# Tuning a nanobody against an archaeal DUF2769 protein

The target is a DUF2769 domain-containing protein from an uncultured archaeon.

Target sequence: MPKEAQKTFEQNMEAMSKMTPAQMQDKIKDLNKICICVNCPTYIGTGESKLTFCAIGKSTIIKNYKGCLCPNCPVQKTLSLRWDSYCLKGSGKEQSGMK

Starting nanobody, numbered sequentially rather than by an antibody scheme: EVQLVESGGGLVQPGGSLRLSCAASGGTSSYYLNGWFRQAPGKEREFVAAIVETIGVTAYADSVKGRFTISADNSKNTAYLQMNSLKPEDTAVYYCAKSSDPLSLDWGQGTLVTVSS

Here is the predicted structure of the unmutated complex.
Amino acid sequence: MPKEAQKTFEQNMEAMSKMTPAQMQDKIKDLNKICICVNCPTYIGTGESKLTFCAIGKSTIIKNYKGCLCPNCPVQKTLSLRWDSYCLKGSGKEQSGMK
Amino acid sequence: EVQLVESGGGLVQPGGSLRLSCAASGGTSSYYLNGWFRQAPGKEREFVAAIVETIGVTAYADSVKGRFTISADNSKNTAYLQMNSLKPEDTAVYYCAKSSDPLSLDWGQGTLVTVSS
Repeated sequence: MPKEAQKTFEQNMEAMSKMTPAQMQDKIKDLNKICICVNCPTYIGTGESKLTFCAIGKSTIIKNYKGCLCPNCPVQKTLSLRWDSYCLKGSGKEQSGMK
Repeated sequence: EVQLVESGGGLVQPGGSLRLSCAASGGTSSYYLNGWFRQAPGKEREFVAAIVETIGVTAYADSVKGRFTISADNSKNTAYLQMNSLKPEDTAVYYCAKSSDPLSLDWGQGTLVTVSS
């Protein structure tokens, strides 16, 4: 059985908005474990060390699009995200227009 | 040092098919990312397709989805791009890229594909 019913993107964002900074840090650490950015042609060779841009926002280092694996990423499925190119364009929250 | 050699380019009519190959020689044998890019005259190089075998992920540019299929044969250190239903706008020099670590991509020299009546 799944741990819980699959939440919508909006439900995931609301749950995360209620987290303390410590809870958010732990959540990001868990998402980093399944993030596939290290395999991404846009990420490779940039010197970037952060992951999970779909949750934390745009990279300050990555500048050139070379393809995107995010639509098939486990984090995408976990958070019910529906965008891509988060490292270049911003988090799912930002791209959704949510404040 | 790794050398990547593309092959399979050529002239083909609209609606036709081509299969590109990218073989790697030298260096390490553990490529986890295989990709194809293309550059048309007067345009920037653009992403076409990628496959990461270790996690079972493929990705395609919107312009080629449903027409192109990327695959890899790890026993031969070779990646393939099957290009079907070719259109004149697919005309470009096609470059393969491979990576065995997060520090860099290795690039081939390119193979020309021309789609023209």

All structures and binding effects here are computed, not measured.

## 1. Y32→L and L33→F

Placed together in the starting design, Y32→L and L33→F shift predicted binding strongly for the better. In CDR1, Y32 rests against the target's N39, whereas L32 makes a backbone hydrogen bond to it. L33 touches only target P41, while the broader F33 ring also covers N39 and I44, plausibly burying more nonpolar surface.

The binder's F37 and L105 also gain P41, although F47 loses target K66 and T58 loses its backbone hydrogen bond to target N72. Neither substitution can be credited alone, and both carry forward in the incumbent, the best design so far.

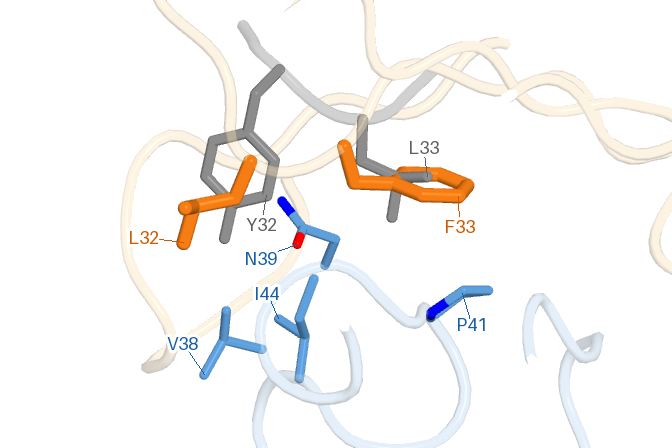
Y32→L and L33→F beside target V38, N39, P41 and I44, with old side chains gray, new ones orange and target residues blue. These views use one predicted model apiece and draw its polar contacts as dashes; the text goes by what most predictions agree on, which may be fewer bonds.

## 2. D101→Y and L105→E

Consider D101→Y with L105→E, both in CDR3. Relative to the incumbent, predicted affinity falls sharply, and no reliable bound structure emerges. D101 only grazes target I44, but L105 lies against P41 and I44. A charged glutamate probably suits that nonpolar patch poorly, though the tyrosine may also contribute.

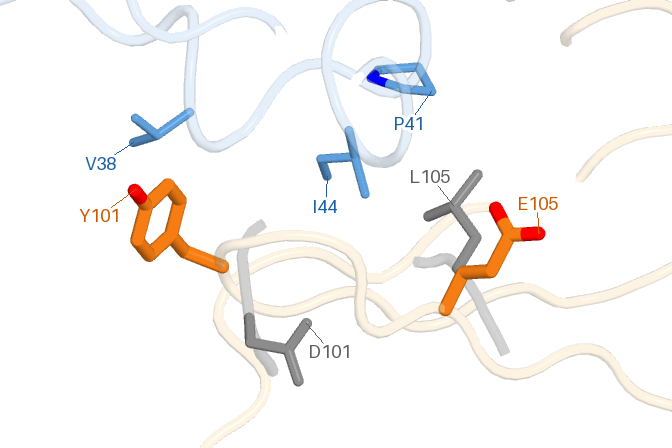
D101→Y and L105→E laid onto the incumbent's pose, near target V38, P41 and I44.

## 3. L32→W and S104→F

L32→W with S104→F is predicted to weaken binding greatly. In the incumbent, L32 has its backbone hydrogen bond to target N39, and S104 in CDR3 skims I44 and G45. The mutant cannot be placed on the target with confidence. Two bulky rings might crowd the loops, but their effects cannot be separated.

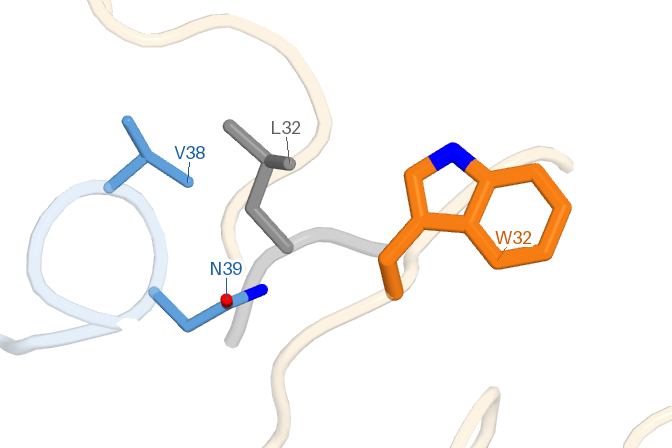
L32→W overlaid on the incumbent's pose, beside target V38 and N39.

## 4. S99→N and D101→F

The forecast for S99→N with D101→F is a probable large impairment. The small S99 of CDR3 sits against target I44, which D101 hardly reaches. With both enlarged, the model finds no convincing complex. Asparagine may not fit the serine's space, or the loop may depend on its aspartate.

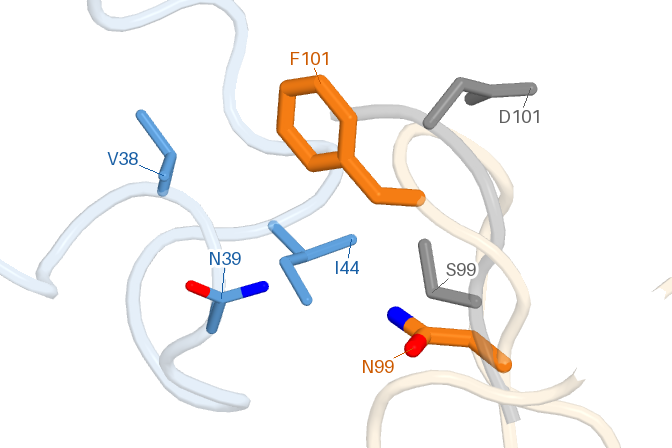
S99→N and D101→F with target V38, N39 and I44.

## 5. L32→Q and L105→V

Introduced into the incumbent, L32→Q and L105→V shift computed binding far in the wrong direction. The original leucines engage target N39 and the P41/I44 patch, respectively, while the mutant has no dependable pose. Valine remains nonpolar but may be too short for the patch, and glutamine makes CDR1 more polar. Either could be responsible.

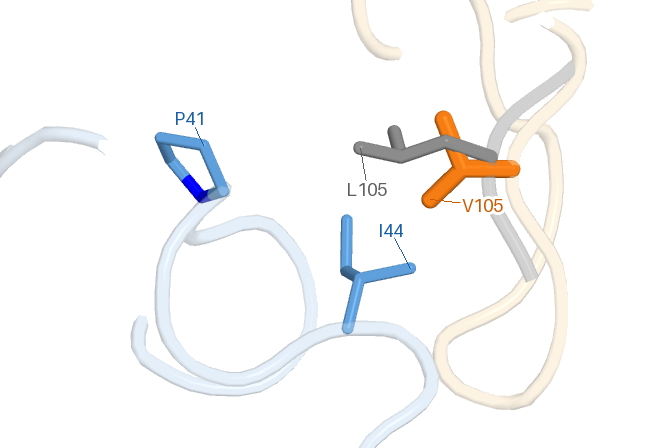
L105→V next to target P41 and I44.

## 6. D101→V

Take D101→V on its own. Expected affinity drops far below the incumbent's, with no trustworthy pose. Since D101 only brushes target I44, the contacts do not explain this. The aspartate may help CDR3 hold its shape or face solvent, an inference that also fits the mutants carrying tyrosine or phenylalanine here.

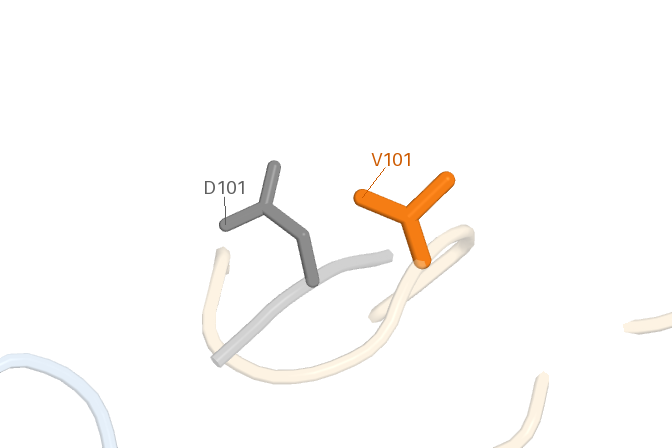
D101→V, with no target residue close enough to be drawn.

## 7. P102→L

The calculations predict that P102→L weakens binding. P102 in CDR3 shares a backbone-to-backbone hydrogen bond with target G45. Leucine instead leans on V38 and N39, and the G45 bond passes to the binder's L103, suggesting that the loop shifts.

Binder F47 gains target K66 and I55 gains N39, but L32 loses its N39 bond, S99 leaves I44 and L105 leaves P41. The new packing apparently fails to repay those losses.

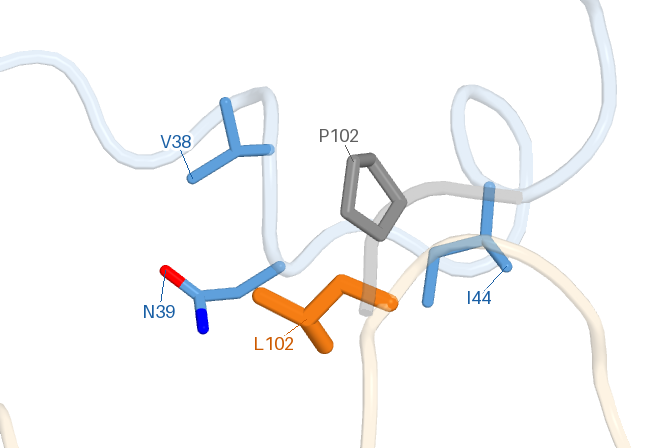
P102→L among target V38, N39 and I44.

## 8. V52→I

For predicted binding, V52→I is a probable wash. This CDR2 residue touches target N39 as either valine or isoleucine. Both are branched and nonpolar, and the extra carbon finds no new partner. The incumbent keeps its valine.

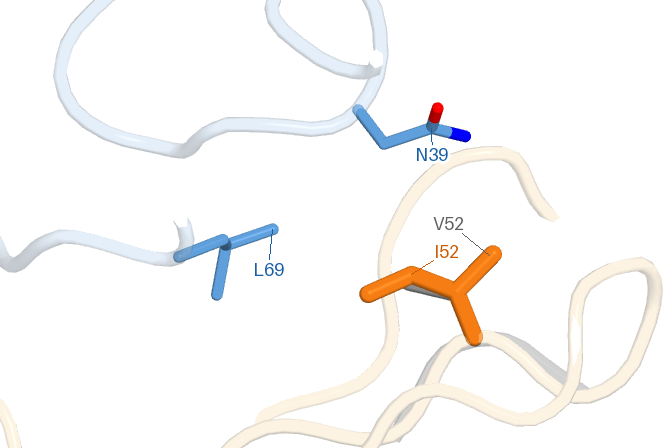
V52→I near target N39 and L69.

## 9. V52→T

V52→T, placed in the incumbent, makes modelled binding much less favorable. Valine rests on target N39, while the threonine mutant has no credible placement. The two side chains are almost the same shape, with a hydroxyl replacing a methyl. Given that isoleucine is tolerated, the likely problem is burying a polar group without a good hydrogen-bond partner.

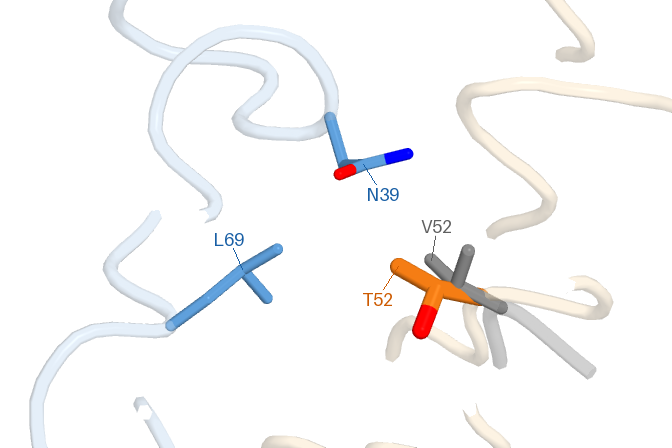
V52→T near target N39 and L69.

## 10. L32→P and S104→G

Now consider L32→P with S104→G. Computed affinity is greatly lowered, and the bound arrangement becomes uncertain. Proline restricts the backbone and lacks an amide hydrogen, so it could disturb the geometry behind L32's bond to target N39. S104 makes only glancing contact with target I44 and G45, but glycine there could loosen CDR3.

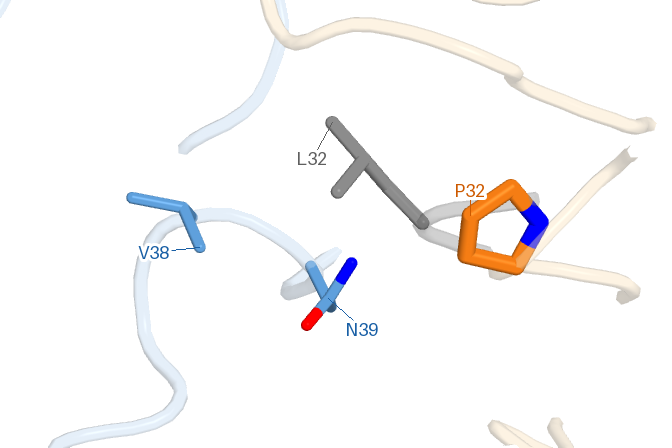
L32→P beside target V38 and N39.

## 11. P102→R

P102→R is predicted to strengthen binding. Arginine keeps proline's backbone hydrogen bond with target G45, lies against V38 and Y43, and hydrogen-bonds to Y43. The binder's F47 recovers target K66 and T58 recovers its bond to N72, while L105 slips off P41.

Leucine here also reaches V38, so that contact alone seems insufficient. Arginine's advantage may be that it adds reach and a polar tip while leaving the G45 bond in place. This mutant becomes the incumbent.

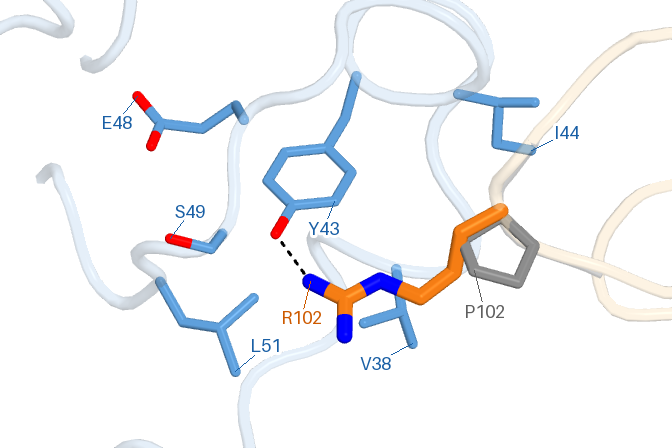
P102→R with target V38, Y43, I44, E48, S49 and L51.

## 12. S99→W

The outlook for S99→W is a probable severe impairment of binding. Serine fits against target I44, whereas tryptophan leaves the model without a reliable complex. As the only substitution, it shows that position 99 is sensitive in its own right, most likely because there is little room.

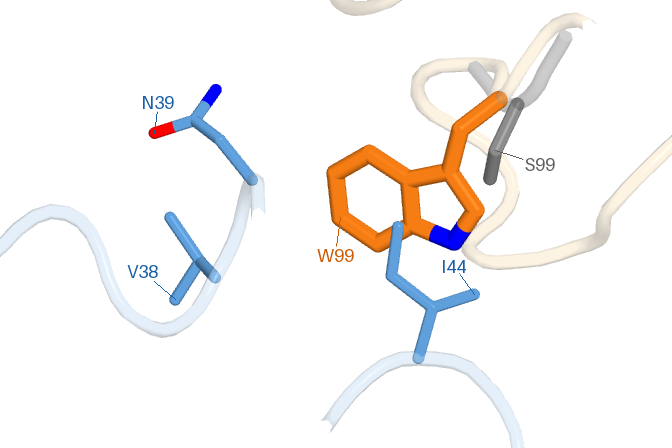
S99→W laid onto the incumbent's pose, near target V38, N39 and I44.

## 13. V52→T and S99→L

Adding V52→T and S99→L to the incumbent shifts predicted binding steeply downward. V52 and S99 normally meet target N39 and I44, respectively, but this mutant's contacts cannot be assigned with confidence. V52→T alone is damaging in the previous incumbent, so the result says little about leucine at 99.

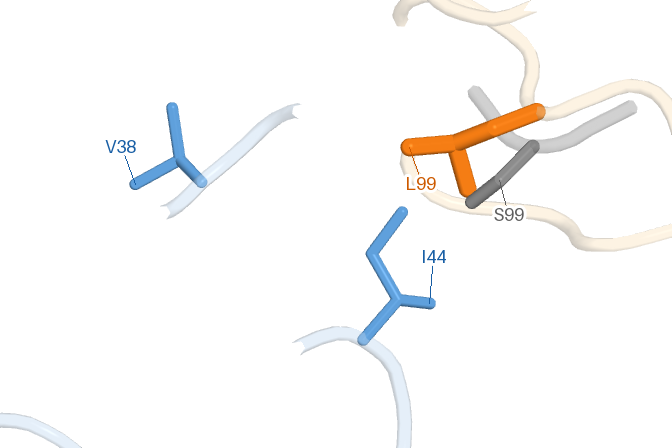
S99→L overlaid on the incumbent's pose, beside target V38 and I44.

## 14. I55→F and A59→L

Consider I55→F and A59→L in CDR2. Expected affinity is much lower than the incumbent's. I55 touches target I36, while F55 spreads across I34, C35, I36, N39 and P74. L59 keeps alanine's contact with target L69 and adds N72, and binder L105 regains P41.

However, the binder's F47 loses K66 and T58 loses its backbone bond to N72. The added bulk may push CDR2 out of position: touching more of the target need not mean fitting it better.

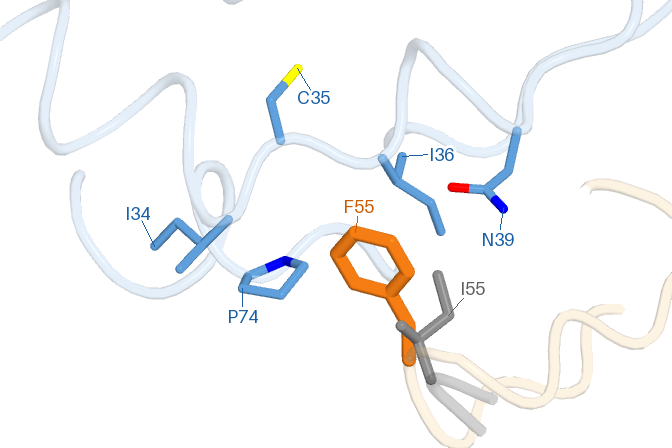
I55→F against target I34, C35, I36, N39 and P74.

## 15. A59→L and S99→V

In the calculations, A59→L with S99→V weakens binding substantially. The nanobody adopts a different pose, in which residue 59 trades target L69 for N72 and residue 99 touches N39 as well as I44. Both substitutions enlarge small residues, so the original fit may no longer accommodate them, though neither is isolated here.

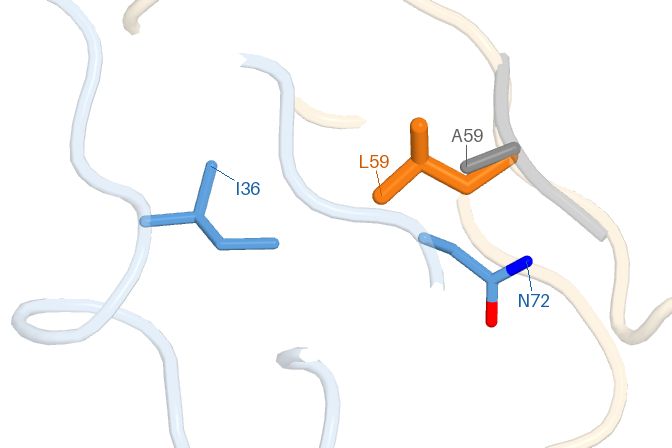
A59→L near target I36 and N72, with the old binder laid onto the new pose.

## 16. S104→R and L105→F

S104→R with L105→F is, by prediction, a probable draw with the incumbent. R104 stays at the margin, just skimming target I44. F105 covers P41 in addition to leucine's I44, but the binder's framework residue F37 loses P41. One ring may simply replace another on that proline. Neither substitution is kept.

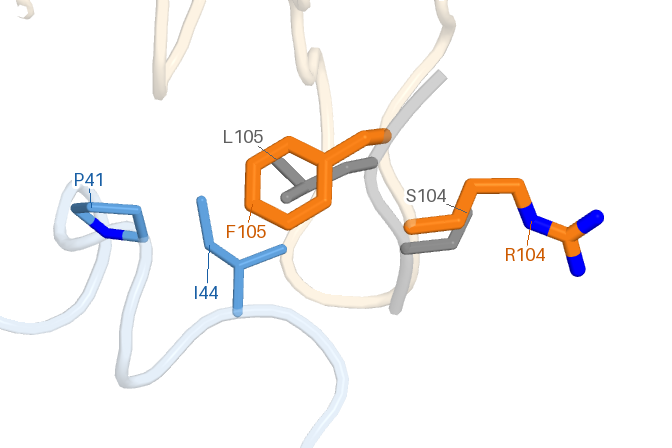
S104→R and L105→F with target P41 and I44.

## 17. V57→Y and L103→H

In the incumbent, V57→Y and L103→H shift modelled binding heavily for the worse. V57 in CDR2 sits against target I36 and N72, whereas tyrosine meets P74 instead. Nearby, binder T58 loses its N72 hydrogen bond and A59 leaves L69. Residue 103 scarcely touches target I44 and G45 in either form, so crowding in CDR2 is the likelier, though unproven, cause.

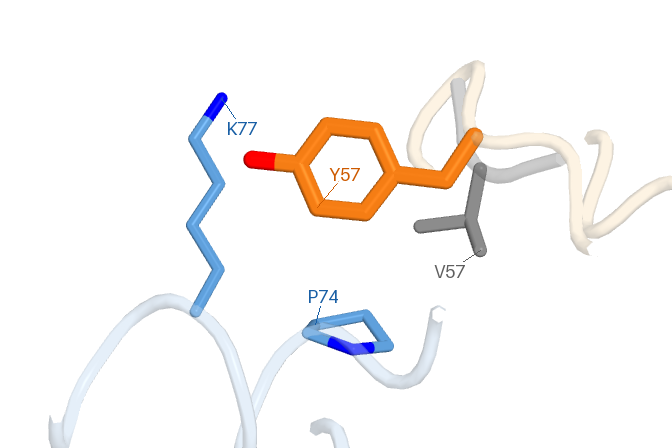
V57→Y near target P74 and K77, with the old binder laid onto the new pose.

## 18. A50→L and L103→R

Take A50→L with L103→R. Relative to the incumbent, predicted affinity rises. A50 in CDR2 hardly reaches target L69, but leucine bridges P41 and L69, apparently filling a nonpolar gap. R103, like the leucine it replaces, only brushes I44 and G45.

The binder's L32 gains target I44, F47 gains Y65 and V52 gains L69, which A59 gives up. The contacts point toward L50, but the substitutions are not tested separately. Both join the incumbent.

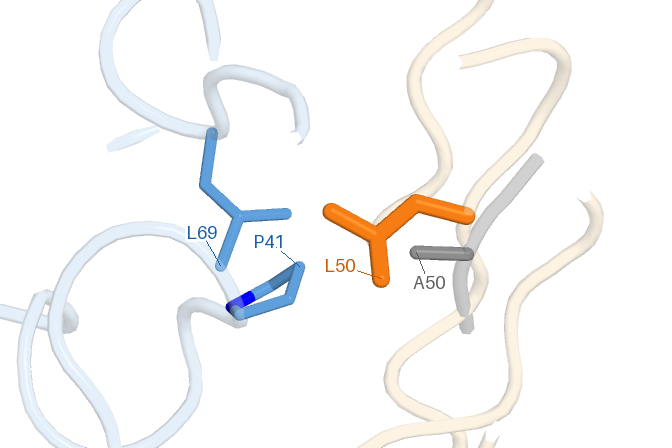
A50→L with target P41 and L69.

## 19. V52→N and L105→F

V52→N with L105→F is predicted to weaken binding drastically, leaving no dependable pose. In the incumbent, V52 lies against target N39 and L69, and L105 against P41, I44 and K66. Asparagine is the stronger suspect, since polar threonine also fails at 52 and F105 is tolerated in mutant 16. Still, with L50 now on P41, the ring may have less room.

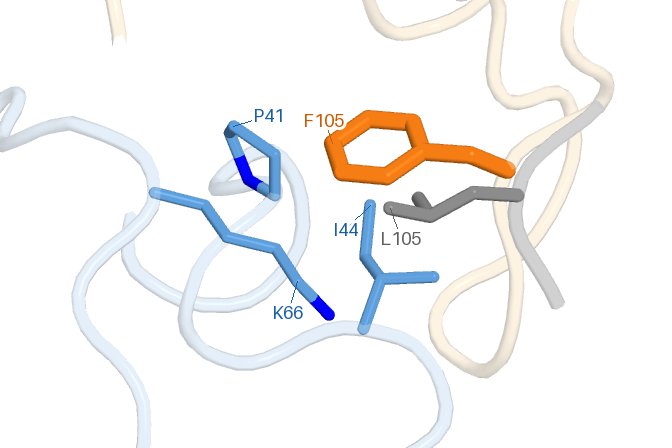
L105→F laid onto the incumbent's pose, near target P41, I44 and K66.

## The resulting design

The best design overall is mutant 18, which carries Y32→L, L33→F, A50→L, P102→R and L103→R. It is predicted to bind far better than the starting nanobody, and its interface is modelled with confidence.

Final sequence: EVQLVESGGGLVQPGGSLRLSCAASGGTSSYLFNGWFRQAPGKEREFVALIVETIGVTAYADSVKGRFTISADNSKNTAYLQMNSLKPEDTAVYYCAKSSDRRSLDWGQGTLVTVSS

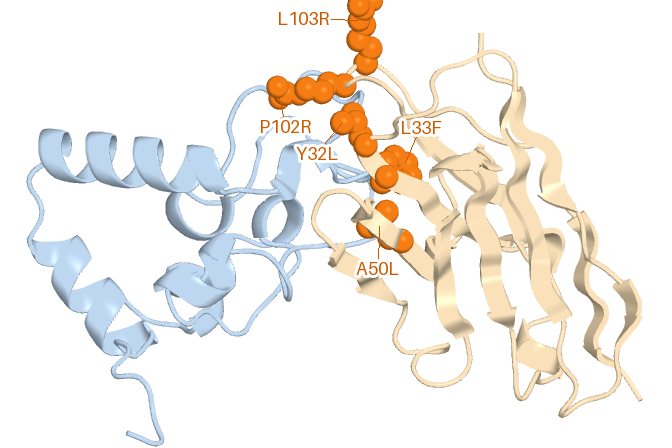
The final complex, with the target pale blue, the binder pale orange and side chains that differ from the start as orange spheres.

## What this target wants from a binder

The predictions favor nonpolar coverage of the target's P41, I44 and L69. The binder supplies it with an aromatic F33, leucines at 32, 50 and 105, and a branched hydrophobic residue at 52, where valine and isoleucine perform alike. The framework rings F37 and F47 extend the interface over target Y65, K66 and G67, although neither is varied here.

Around that patch, the favored design has backbone hydrogen bonds from binder L32 to target N39, T58 to N72 and R102 to G45. Arginine is the preferred residue at 102, where it also reaches target V38. Its Y43 contacts do not appear in the final model.

The predictions argue against polar residues at binder position 52, bulk at 99 and hydrophobic replacements for D101. Mutants that enlarge 55, 57 or 59, or put tryptophan, glutamine or proline at 32, also fare badly, though that evidence comes only from paired substitutions. Overall, extra size is favored where it appears to fill a gap without displacing the loops around it.